The target was a formamidopyrimidine-DNA glycosylase catalytic domain-containing protein from Actinoplanes, possibly represented here by a single domain. Its binding site combined a helical surface with neighboring loops and a short stretch of strand, and the binder was a 122-residue nanobody. All structures and binding effects described here, however plausible, were computed rather than measured.

Target sequence: MNLLGELLLLAYDDEGRKIHDGTRLDYGLGGALLLELTLSGRIDVVGKAVVVIDPSPTGDPLVDDALARIRDDSRARKPGYWVGKFAKGTRQRVLDHLVLREILRVEHGTVLWIFPKTTYPAAHGAEPTAETDARQRMRTAVTTTGAVDARTAALCSLVSATDMNRKVFADLDRRRVTARLKEISEGDWASAAVKRAIQDVQTAVMAGAIAATTAAATGSG

Starting nanobody: EVQLVESGGGLVQPGGSLRLSCAASGFTIRDYIMAWYRQAPGKGRELVAGIIRDGFTFYADSVKGRFTISRDNAKNTLYLQMNSLRPEDTAVYYCAAFGAYSYSGLSNVKYWGQGTLVTVSS

A model of the two together, with the target as the first chain:
Amino acid sequence: MNLLGELLLLAYDDEGRKIHDGTRLDYGLGGALLLELTLSGRIDVVGKAVVVIDPSPTGDPLVDDALARIRDDSRARKPGYWVGKFAKGTRQRVLDHLVLREILRVEHGTVLWIFPKTTYPAAHGAEPTAETDARQRMRTAVTTTGAVDARTAALCSLVSATDMNRKVFADLDRRRVTARLKEISEGDWASAAVKRAIQDVQTAVMAGAIAATTAAATGSG
Amino acid sequence: EVQLVESGGGLVQPGGSLRLSCAASGFTIRDYIMAWYRQAPGKGRELVAGIIRDGFTFYADSVKGRFTISRDNAKNTLYLQMNSLRPEDTAVYYCAAFGAYSYSGLSNVKYWGQGTLVTVSS
Repeated sequence: MNLLGELLLLAYDDEGRKIHDGTRLDYGLGGALLLELTLSGRIDVVGKAVVVIDPSPTGDPLVDDALARIRDDSRARKPGYWVGKFAKGTRQRVLDHLVLREILRVEHGTVLWIFPKTTYPAAHGAEPTAETDARQRMRTAVTTTGAVDARTAALCSLVSATDMNRKVFADLDRRRVTARLKEISEGDWASAAVKRAIQDVQTAVMAGAIAATTAAATGSG
Repeated sequence: EVQLVESGGGLVQPGGSLRLSCAASGFTIRDYIMAWYRQAPGKGRELVAGIIRDGFTFYADSVKGRFTISRDNAKNTLYLQMNSLRPEDTAVYYCAAFGAYSYSGLSNVKYWGQGTLVTVSS
């Protein structure tokens, strides 16, 4: 399961209802694409621009499409540009993929017998194994002082950037969670360059999601 | 009436190739998540390859690099190109369409084809 599937599953309950802001999730998924590329050594952030350092495919079709779009663009772009660009359409592609994998299923119903409603319940009536594993990895990272792998650190950065910490760590002291996440971000799980790139993406996700949510509240209704 | 009709199965030697086709009628395959499943004797039905609505393709680990799913929206037909076939690929292969709308069971598959037998043997 990649960061996109893990982040998306954390935003949906077992009955298939989205339990987090869709705009924040969309920007988080855009960030997740950049983090998958960063962790796989395909991109770096140099002088605040996203650059391709290895154009070879990762083997993940959604991540490889994102890599191709960055590679084929003729201009140097900031992480915020790509986060915003990838925020469009990525959620539906991840949902479709999880449905194809029979991790989720599609259900349609009506509200007040005239309003269509689409939900994505867990395919087997219980929390997917990949979601349980992601929760446990993050919980272990936050509640212990042991080494943390790069993918778990990246997932924690996305959960924070999308404002999901209270939902994911609801039973833990908030100040201790914040302090431990800072320690994790400074750990030896990746090079300083990779950690800086992840921080830049995290900042771009947070800033983009806030801006888009504010515009929706004031301009779109 | 919705129908999925598979063709192209047969007997092939190890290392050989086959191309399966699935002609769809009664719906537009571009609007659906489409997949190939297979069922070997005495085993459950398993996902082989899928293509989601945006055209992204996904494969079971056992067939990655050997099989290619594709669709021709103008002909409303799904394909599975199978290369470097092995005896363990012997199965009945089924075309499947995932409903955008499923209200029952554990499976999201709304429509199944009849299946086409692929036998990989010396």

Residues are numbered sequentially along each chain, not by an antibody scheme. On the target's helices, Pro61, Leu62, His97, Val99 and Leu100 formed a largely nonpolar patch, bordered by the charged Asp65, Arg93 and Asp96. The nanobody's second binding loop, CDR2, covered much of this surface, while its third, CDR3, reached along the target from Val99 to His108. Each variant was built on the best design up to that point, called the parent sequence, which at first was the starting nanobody.

The first variant was Gly50→Val + Ala100→Val. In CDR2, Gly50 had grazed target Leu100, and in CDR3, Ala100 had used its backbone to hydrogen-bond with target His108. Swapping in the valines left a far weaker predicted binder, with no reliable placement on the target. Valine branches close to the backbone and may have crowded either position.

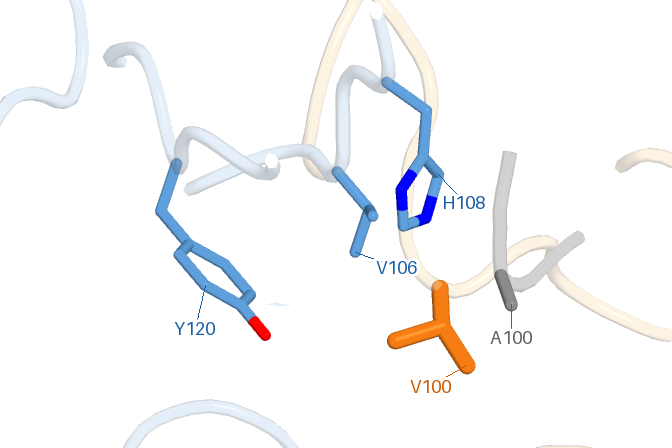
Ala100→Val is overlaid on the parent's pose, with the old side chain gray, the new one orange, and target Val106, His108 and Tyr120 blue. In every panel, a dashed line is a polar contact in that particular model; the text follows the consensus of the predictions, so the two can differ.

Arg53→Lys + Ser107→Lys changed a CDR2 arginine that formed a salt bridge with target Asp96 and a CDR3 serine that brushed target Glu102. Predicted affinity stood below that of the parent sequence. Lys107 lay against target Glu107, but Lys53 hardly reached Asp96, and several hydrogen bonds elsewhere rearranged. The lost salt bridge was a plausible cause, since lysine keeps arginine's charge but lacks its reach and its broad hydrogen-bonding tip.

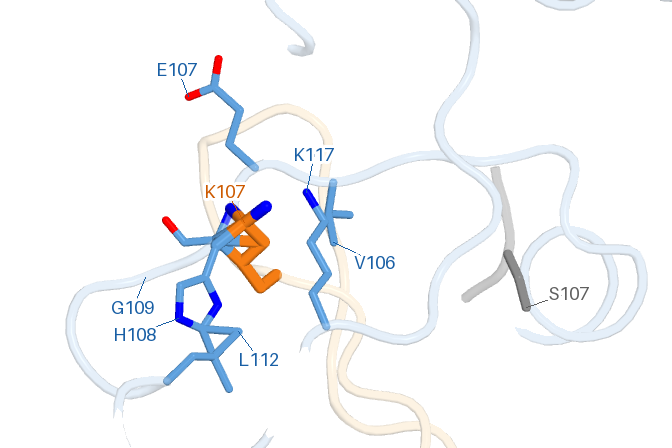
Ser107→Lys is shown near target Val106, Glu107 and His108, with the parent overlaid on the new pose.

Phe56→Ile + Phe58→Leu replaced neighboring CDR2 rings. Both had rested on target Pro61 and Leu62, with Phe56 also meeting target Asp65 and Arg93, and Phe58 meeting target His97 and Leu100. This variant was predicted to underperform the parent sequence by a wide margin. Ile56 kept its predecessor's partners, whereas Leu58 let go of Pro61 and Leu62 and touched target Arg101. That pointed tentatively to position 58, although binder Ile33 and Tyr101 also lost contacts.

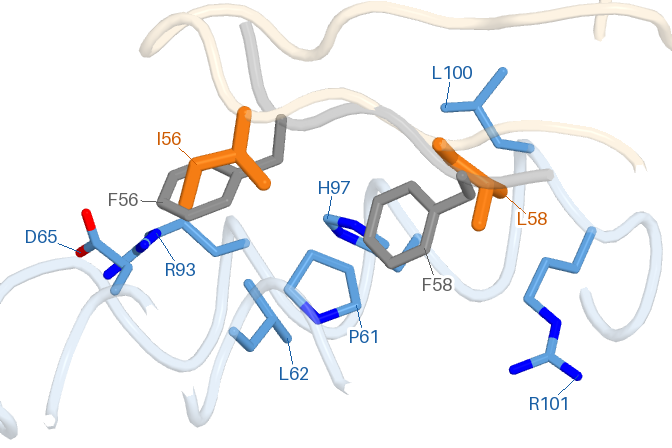
Phe56→Ile + Phe58→Leu is shown with target Pro61, Leu62, Asp65, Arg93, His97, Leu100 and Arg101.

Ile52→Tyr + Ser102→Lys altered a CDR2 residue seated against target Arg93 and Asp96 and a CDR3 residue that skimmed target Glu107. The swaps left the nanobody a much weaker binder in the prediction, and no dependable bound arrangement emerged. Tyrosine may have been too large for the isoleucine's space, though the lysine could also have contributed.

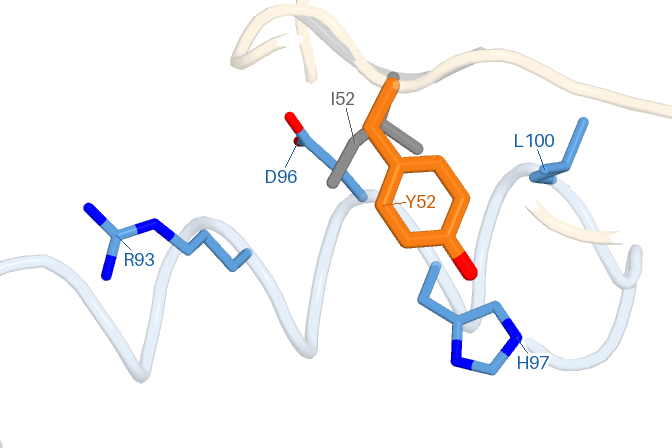
Ile52→Tyr is overlaid on the parent's pose beside target Arg93, Asp96, His97 and Leu100.

Next came Asp54→Tyr + Asn108→Ile. Asp54 in CDR2 had formed a salt bridge with target Arg93, while Asn108 in CDR3 had touched target Arg105 and hydrogen-bonded to the target backbone at Val99, Leu104 and Val106. Computed affinity fell far below that of the parent sequence, and the complex could not be modelled with confidence. Tyrosine lacks the charge and isoleucine the amide behind those interactions, so either loss might have been responsible.

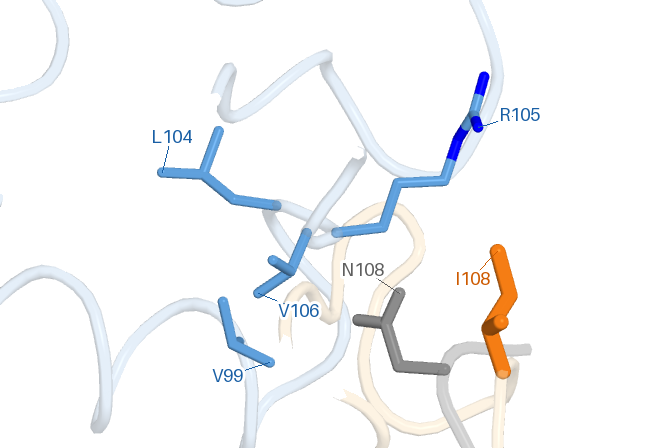
Asn108→Ile is overlaid on the parent's pose beside target Val99, Leu104, Arg105 and Val106.

Ile52→Lys + Arg53→Tyr changed the isoleucine lying against target Arg93 and Asp96 and the arginine paired with that aspartate. This nanobody greatly underperformed the parent sequence in predicted binding and had no convincing position on the target. It probably suffered from losing the salt bridge, from putting a positive charge beside Arg93, or from both.

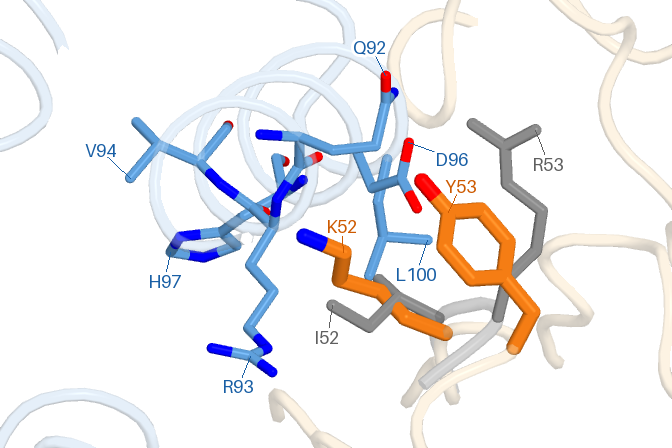
Ile52→Lys + Arg53→Tyr is overlaid on the parent's pose near target Gln92, Arg93, Asp96 and His97.

Gly50→Tyr changed only the glycine at the edge of target Leu100. Introducing the ring made for a far weaker expected binder, whose placement was uncertain. Together with the earlier valine variant, this suggested that position 50 had little room for a bulky side chain. A residue that makes little contact can still matter by being small.

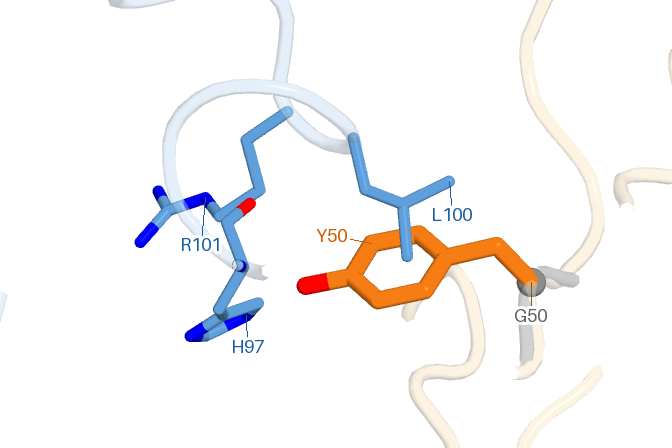
Gly50→Tyr is overlaid on the parent's pose beside target His97, Leu100 and Arg101.

Phe58→Leu + Ser102→Pro replaced the ring spanning target Pro61, Leu62, His97 and Leu100, along with the serine near target Glu107. Modelled affinity was below that of the parent sequence. Leu58 touched only target Leu100 and Arg101, and Pro102 found no consistent partner. Poorer coverage of the helical patch seemed the likelier cause.

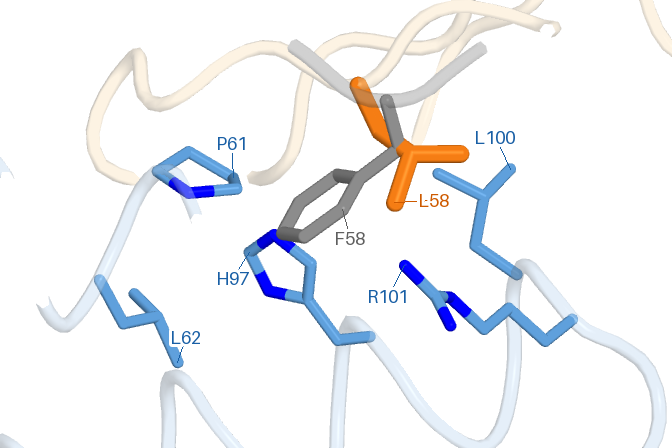
Phe58→Leu is shown with target Pro61, Leu62, His97, Leu100 and Arg101.

Phe58→Pro exchanged that same ring on the helical patch, with no accompanying mutation. The variant fell far short of the parent sequence in computed binding and yielded no trustworthy complex. Proline has much less reach than phenylalanine and also restricts the backbone, either of which could have unsettled CDR2.

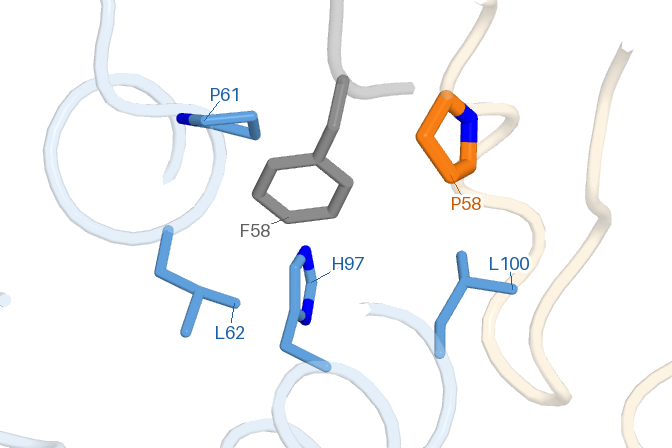
Phe58→Pro is shown with target Pro61, Leu62, His97 and Leu100.

Phe56→Ile, on its own, replaced the ring lying against target Pro61, Leu62, Asp65 and Arg93. The swap produced a stronger predicted binder, which became the parent sequence. Ile56 met the same residues, so the contacts did not explain the gain, though a compact hydrophobic side chain may have fitted more comfortably. The result also implicated Leu58 in the earlier Phe56→Ile + Phe58→Leu variant.

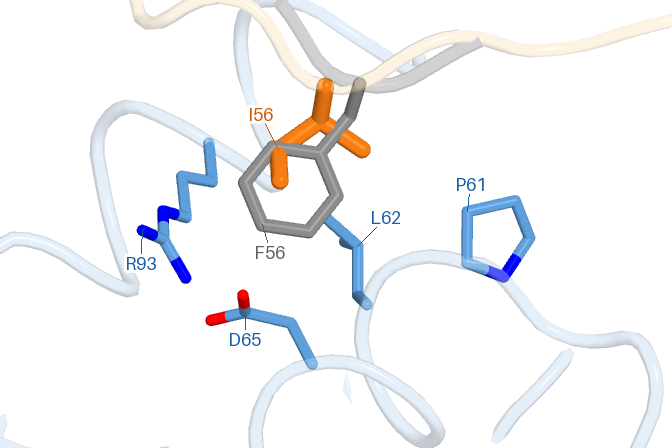
Phe56→Ile is shown with target Pro61, Leu62, Asp65 and Arg93.

Ile56→Asn + Ser107→Arg changed that new isoleucine on the helical surface and the serine that brushed target Glu102. Expected affinity stood below that of the parent sequence. Asn56 hydrogen-bonded to target His97 but lost target Leu62 and Asp65, while Arg107 only grazed target Val106 and His108. The nanobody shifted, gaining a salt bridge from its Lys110 to target Glu102 as its Phe58 left target Pro61, Leu62 and His97. The new polar contacts apparently did not repay the lost packing.

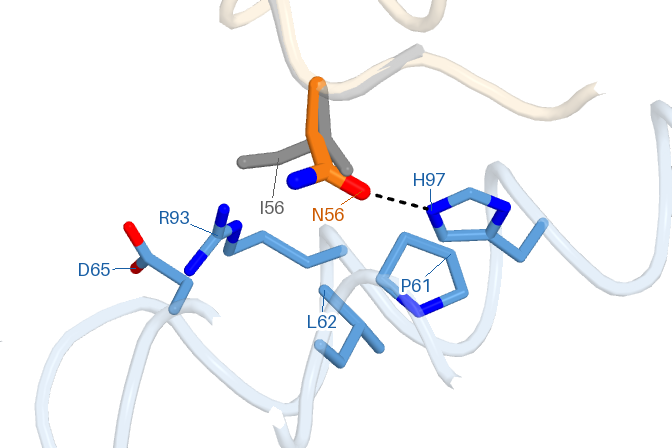
Ile56→Asn is shown with target Pro61, Leu62, Asp65, Arg93 and His97.

Ser102→Pro altered a CDR3 serine that, in this parent, lightly touched target Val106 and Glu107. The variant roughly matched the parent sequence in predicted binding and was not carried forward. Pro102 rested against target His108 without evident benefit. Such tolerance suggested that the leucine had caused the decline in Phe58→Leu + Ser102→Pro.

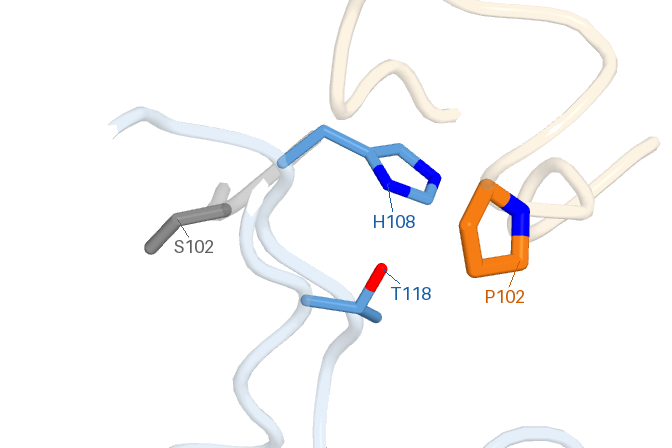
Ser102→Pro is shown near target His108 and Thr118, with the parent overlaid on the new pose.

Phe58→Asn put an amide in place of the ring that touched target Pro61, Leu62, His97 and Leu100. This left a far weaker binder in the model. The nanobody moved, and Asn58 kept Pro61 and His97 but neither leucine. A small polar group was probably a poor partner for those oily side chains.

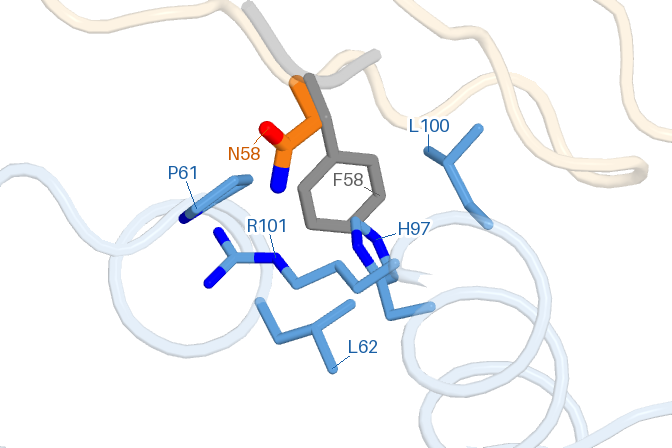
Phe58→Asn is shown with target Pro61, Leu62, His97, Leu100 and Arg101.

Phe58→Val offered the same patch a branched hydrophobic side chain. Predicted affinity was far below that of the parent sequence. Val58 retained target His97 and Leu100 but did not reach target Pro61 or Leu62. Hydrophobicity alone seemed insufficient without the size to span the patch.

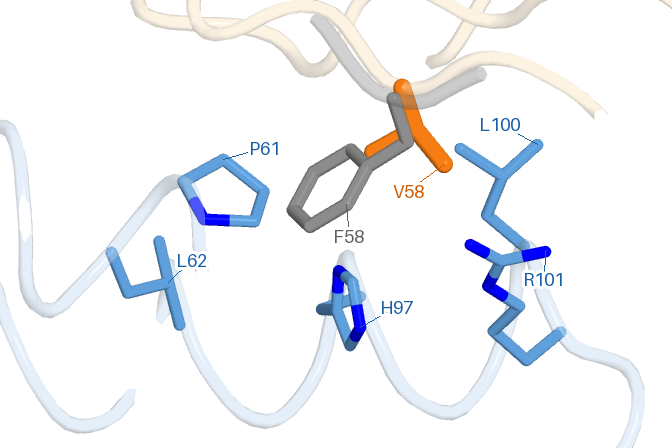
Phe58→Val is shown with target Pro61, Leu62, His97, Leu100 and Arg101.

Ile56→Val + Phe58→Ile changed both CDR2 residues that shared target Pro61 and Leu62. This variant was computed to underperform the parent sequence severely, and its bound position remained unresolved. Shrinking both side chains may have left too little surface to seat the loop.

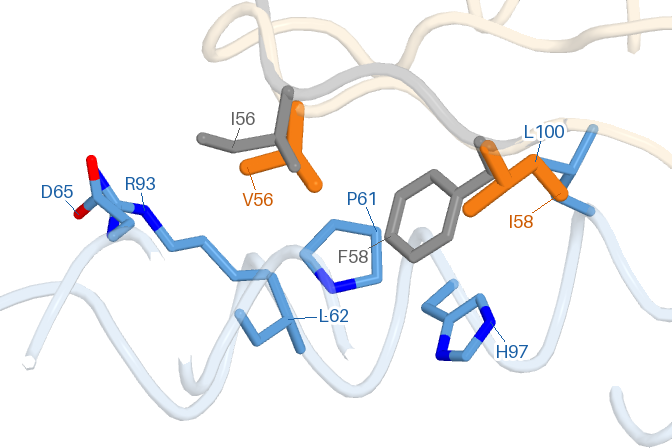
Ile56→Val + Phe58→Ile is overlaid on the parent's pose beside target Pro61, Leu62, Asp65, Arg93, His97 and Leu100.

Phe58→Asp + Leu106→Ile changed the ring on the helical patch and a CDR3 leucine with no lasting target contact. The swaps left a weaker predicted binder. Asp58 kept only His97 of the ring's target partners but formed a salt bridge with target Arg101, and Ile106 brushed target Glu102. Binder Tyr59 and Asn108 also gained hydrogen bonds. These additions may explain why the decline was milder than with asparagine or valine at position 58.

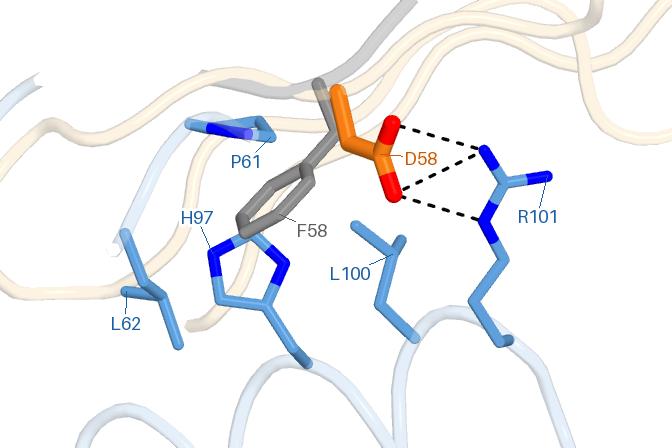
Phe58→Asp is shown with target Pro61, Leu62, His97, Leu100 and Arg101.

Phe98→Tyr + Ser102→Gly altered a CDR3 ring resting on target Val99 and Leu100 and the serine that skimmed target Val106 and Glu107. Predicted affinity rose above that of the parent sequence, and both mutations were kept. Tyr98 preserved the packing and added a hydrogen bond to the backbone of target Leu100. Gly102 only grazed target His108, and binder Tyr37 lost its hydrogen bond to target Glu102. A hydroxyl added without sacrificing the ring was an appealing explanation, but no variant separated it from the glycine's effect on loop flexibility.

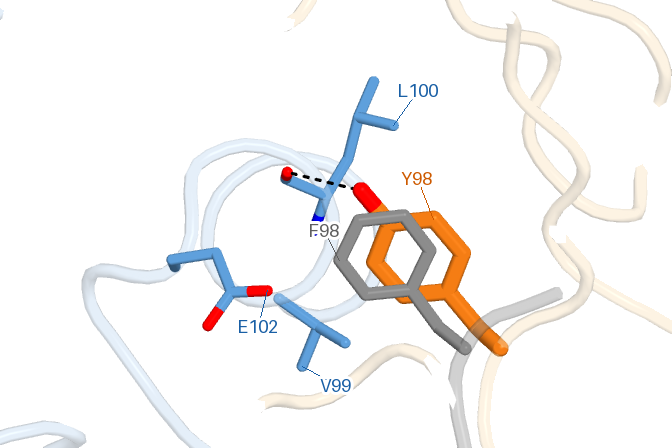
Phe98→Tyr is shown with target Val99, Leu100 and Glu102.

The best design overall carried Phe56→Ile + Phe98→Tyr + Ser102→Gly. It was predicted to bind far better than the starting nanobody, with a confidently modelled interface.

Final sequence: EVQLVESGGGLVQPGGSLRLSCAASGFTIRDYIMAWYRQAPGKGRELVAGIIRDGITFYADSVKGRFTISRDNAKNTLYLQMNSLRPEDTAVYYCAAYGAYGYSGLSNVKYWGQGTLVTVSS

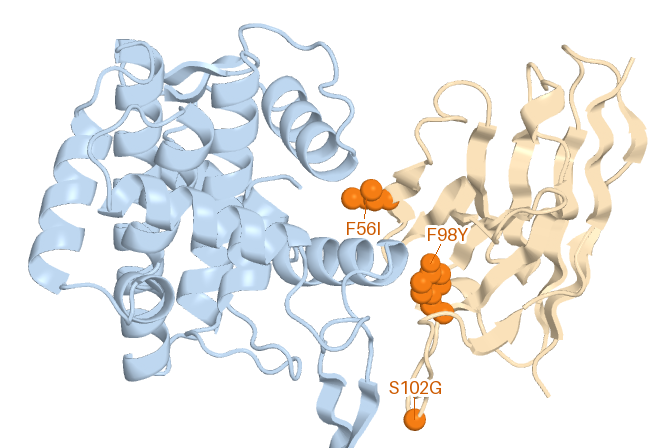
The whole final complex is shown with the target pale blue, the binder pale orange, and the side chains that differ from the start as orange spheres.

Taken together, the predictions favored a binder that covered the target's nonpolar helical patch and met its borders with polar groups. The clearest preference was for phenylalanine at binder position 58, spanning target Pro61, Leu62, His97 and Leu100, since every variant that replaced it fared worse. Beside it, position 56 did best with isoleucine. Binder Ile33, Leu47 and Tyr98 completed the packing around target Leu100, with the tyrosine, favored in combination with Gly102, also bonding to the target backbone. Position 102 otherwise appeared tolerant, accepting serine or proline about equally.

At the borders, the predictions favored keeping binder Ile52 against target Arg93 and Asp96, binder Arg53 paired with Asp96, binder Asp54 paired with Arg93, and binder Asn108 hydrogen-bonded to the target backbone, although these positions were only changed in paired mutations. They argued against adding bulk at binder Gly50, shrinking the ring at position 58, or giving up packing on the helices in exchange for new polar contacts.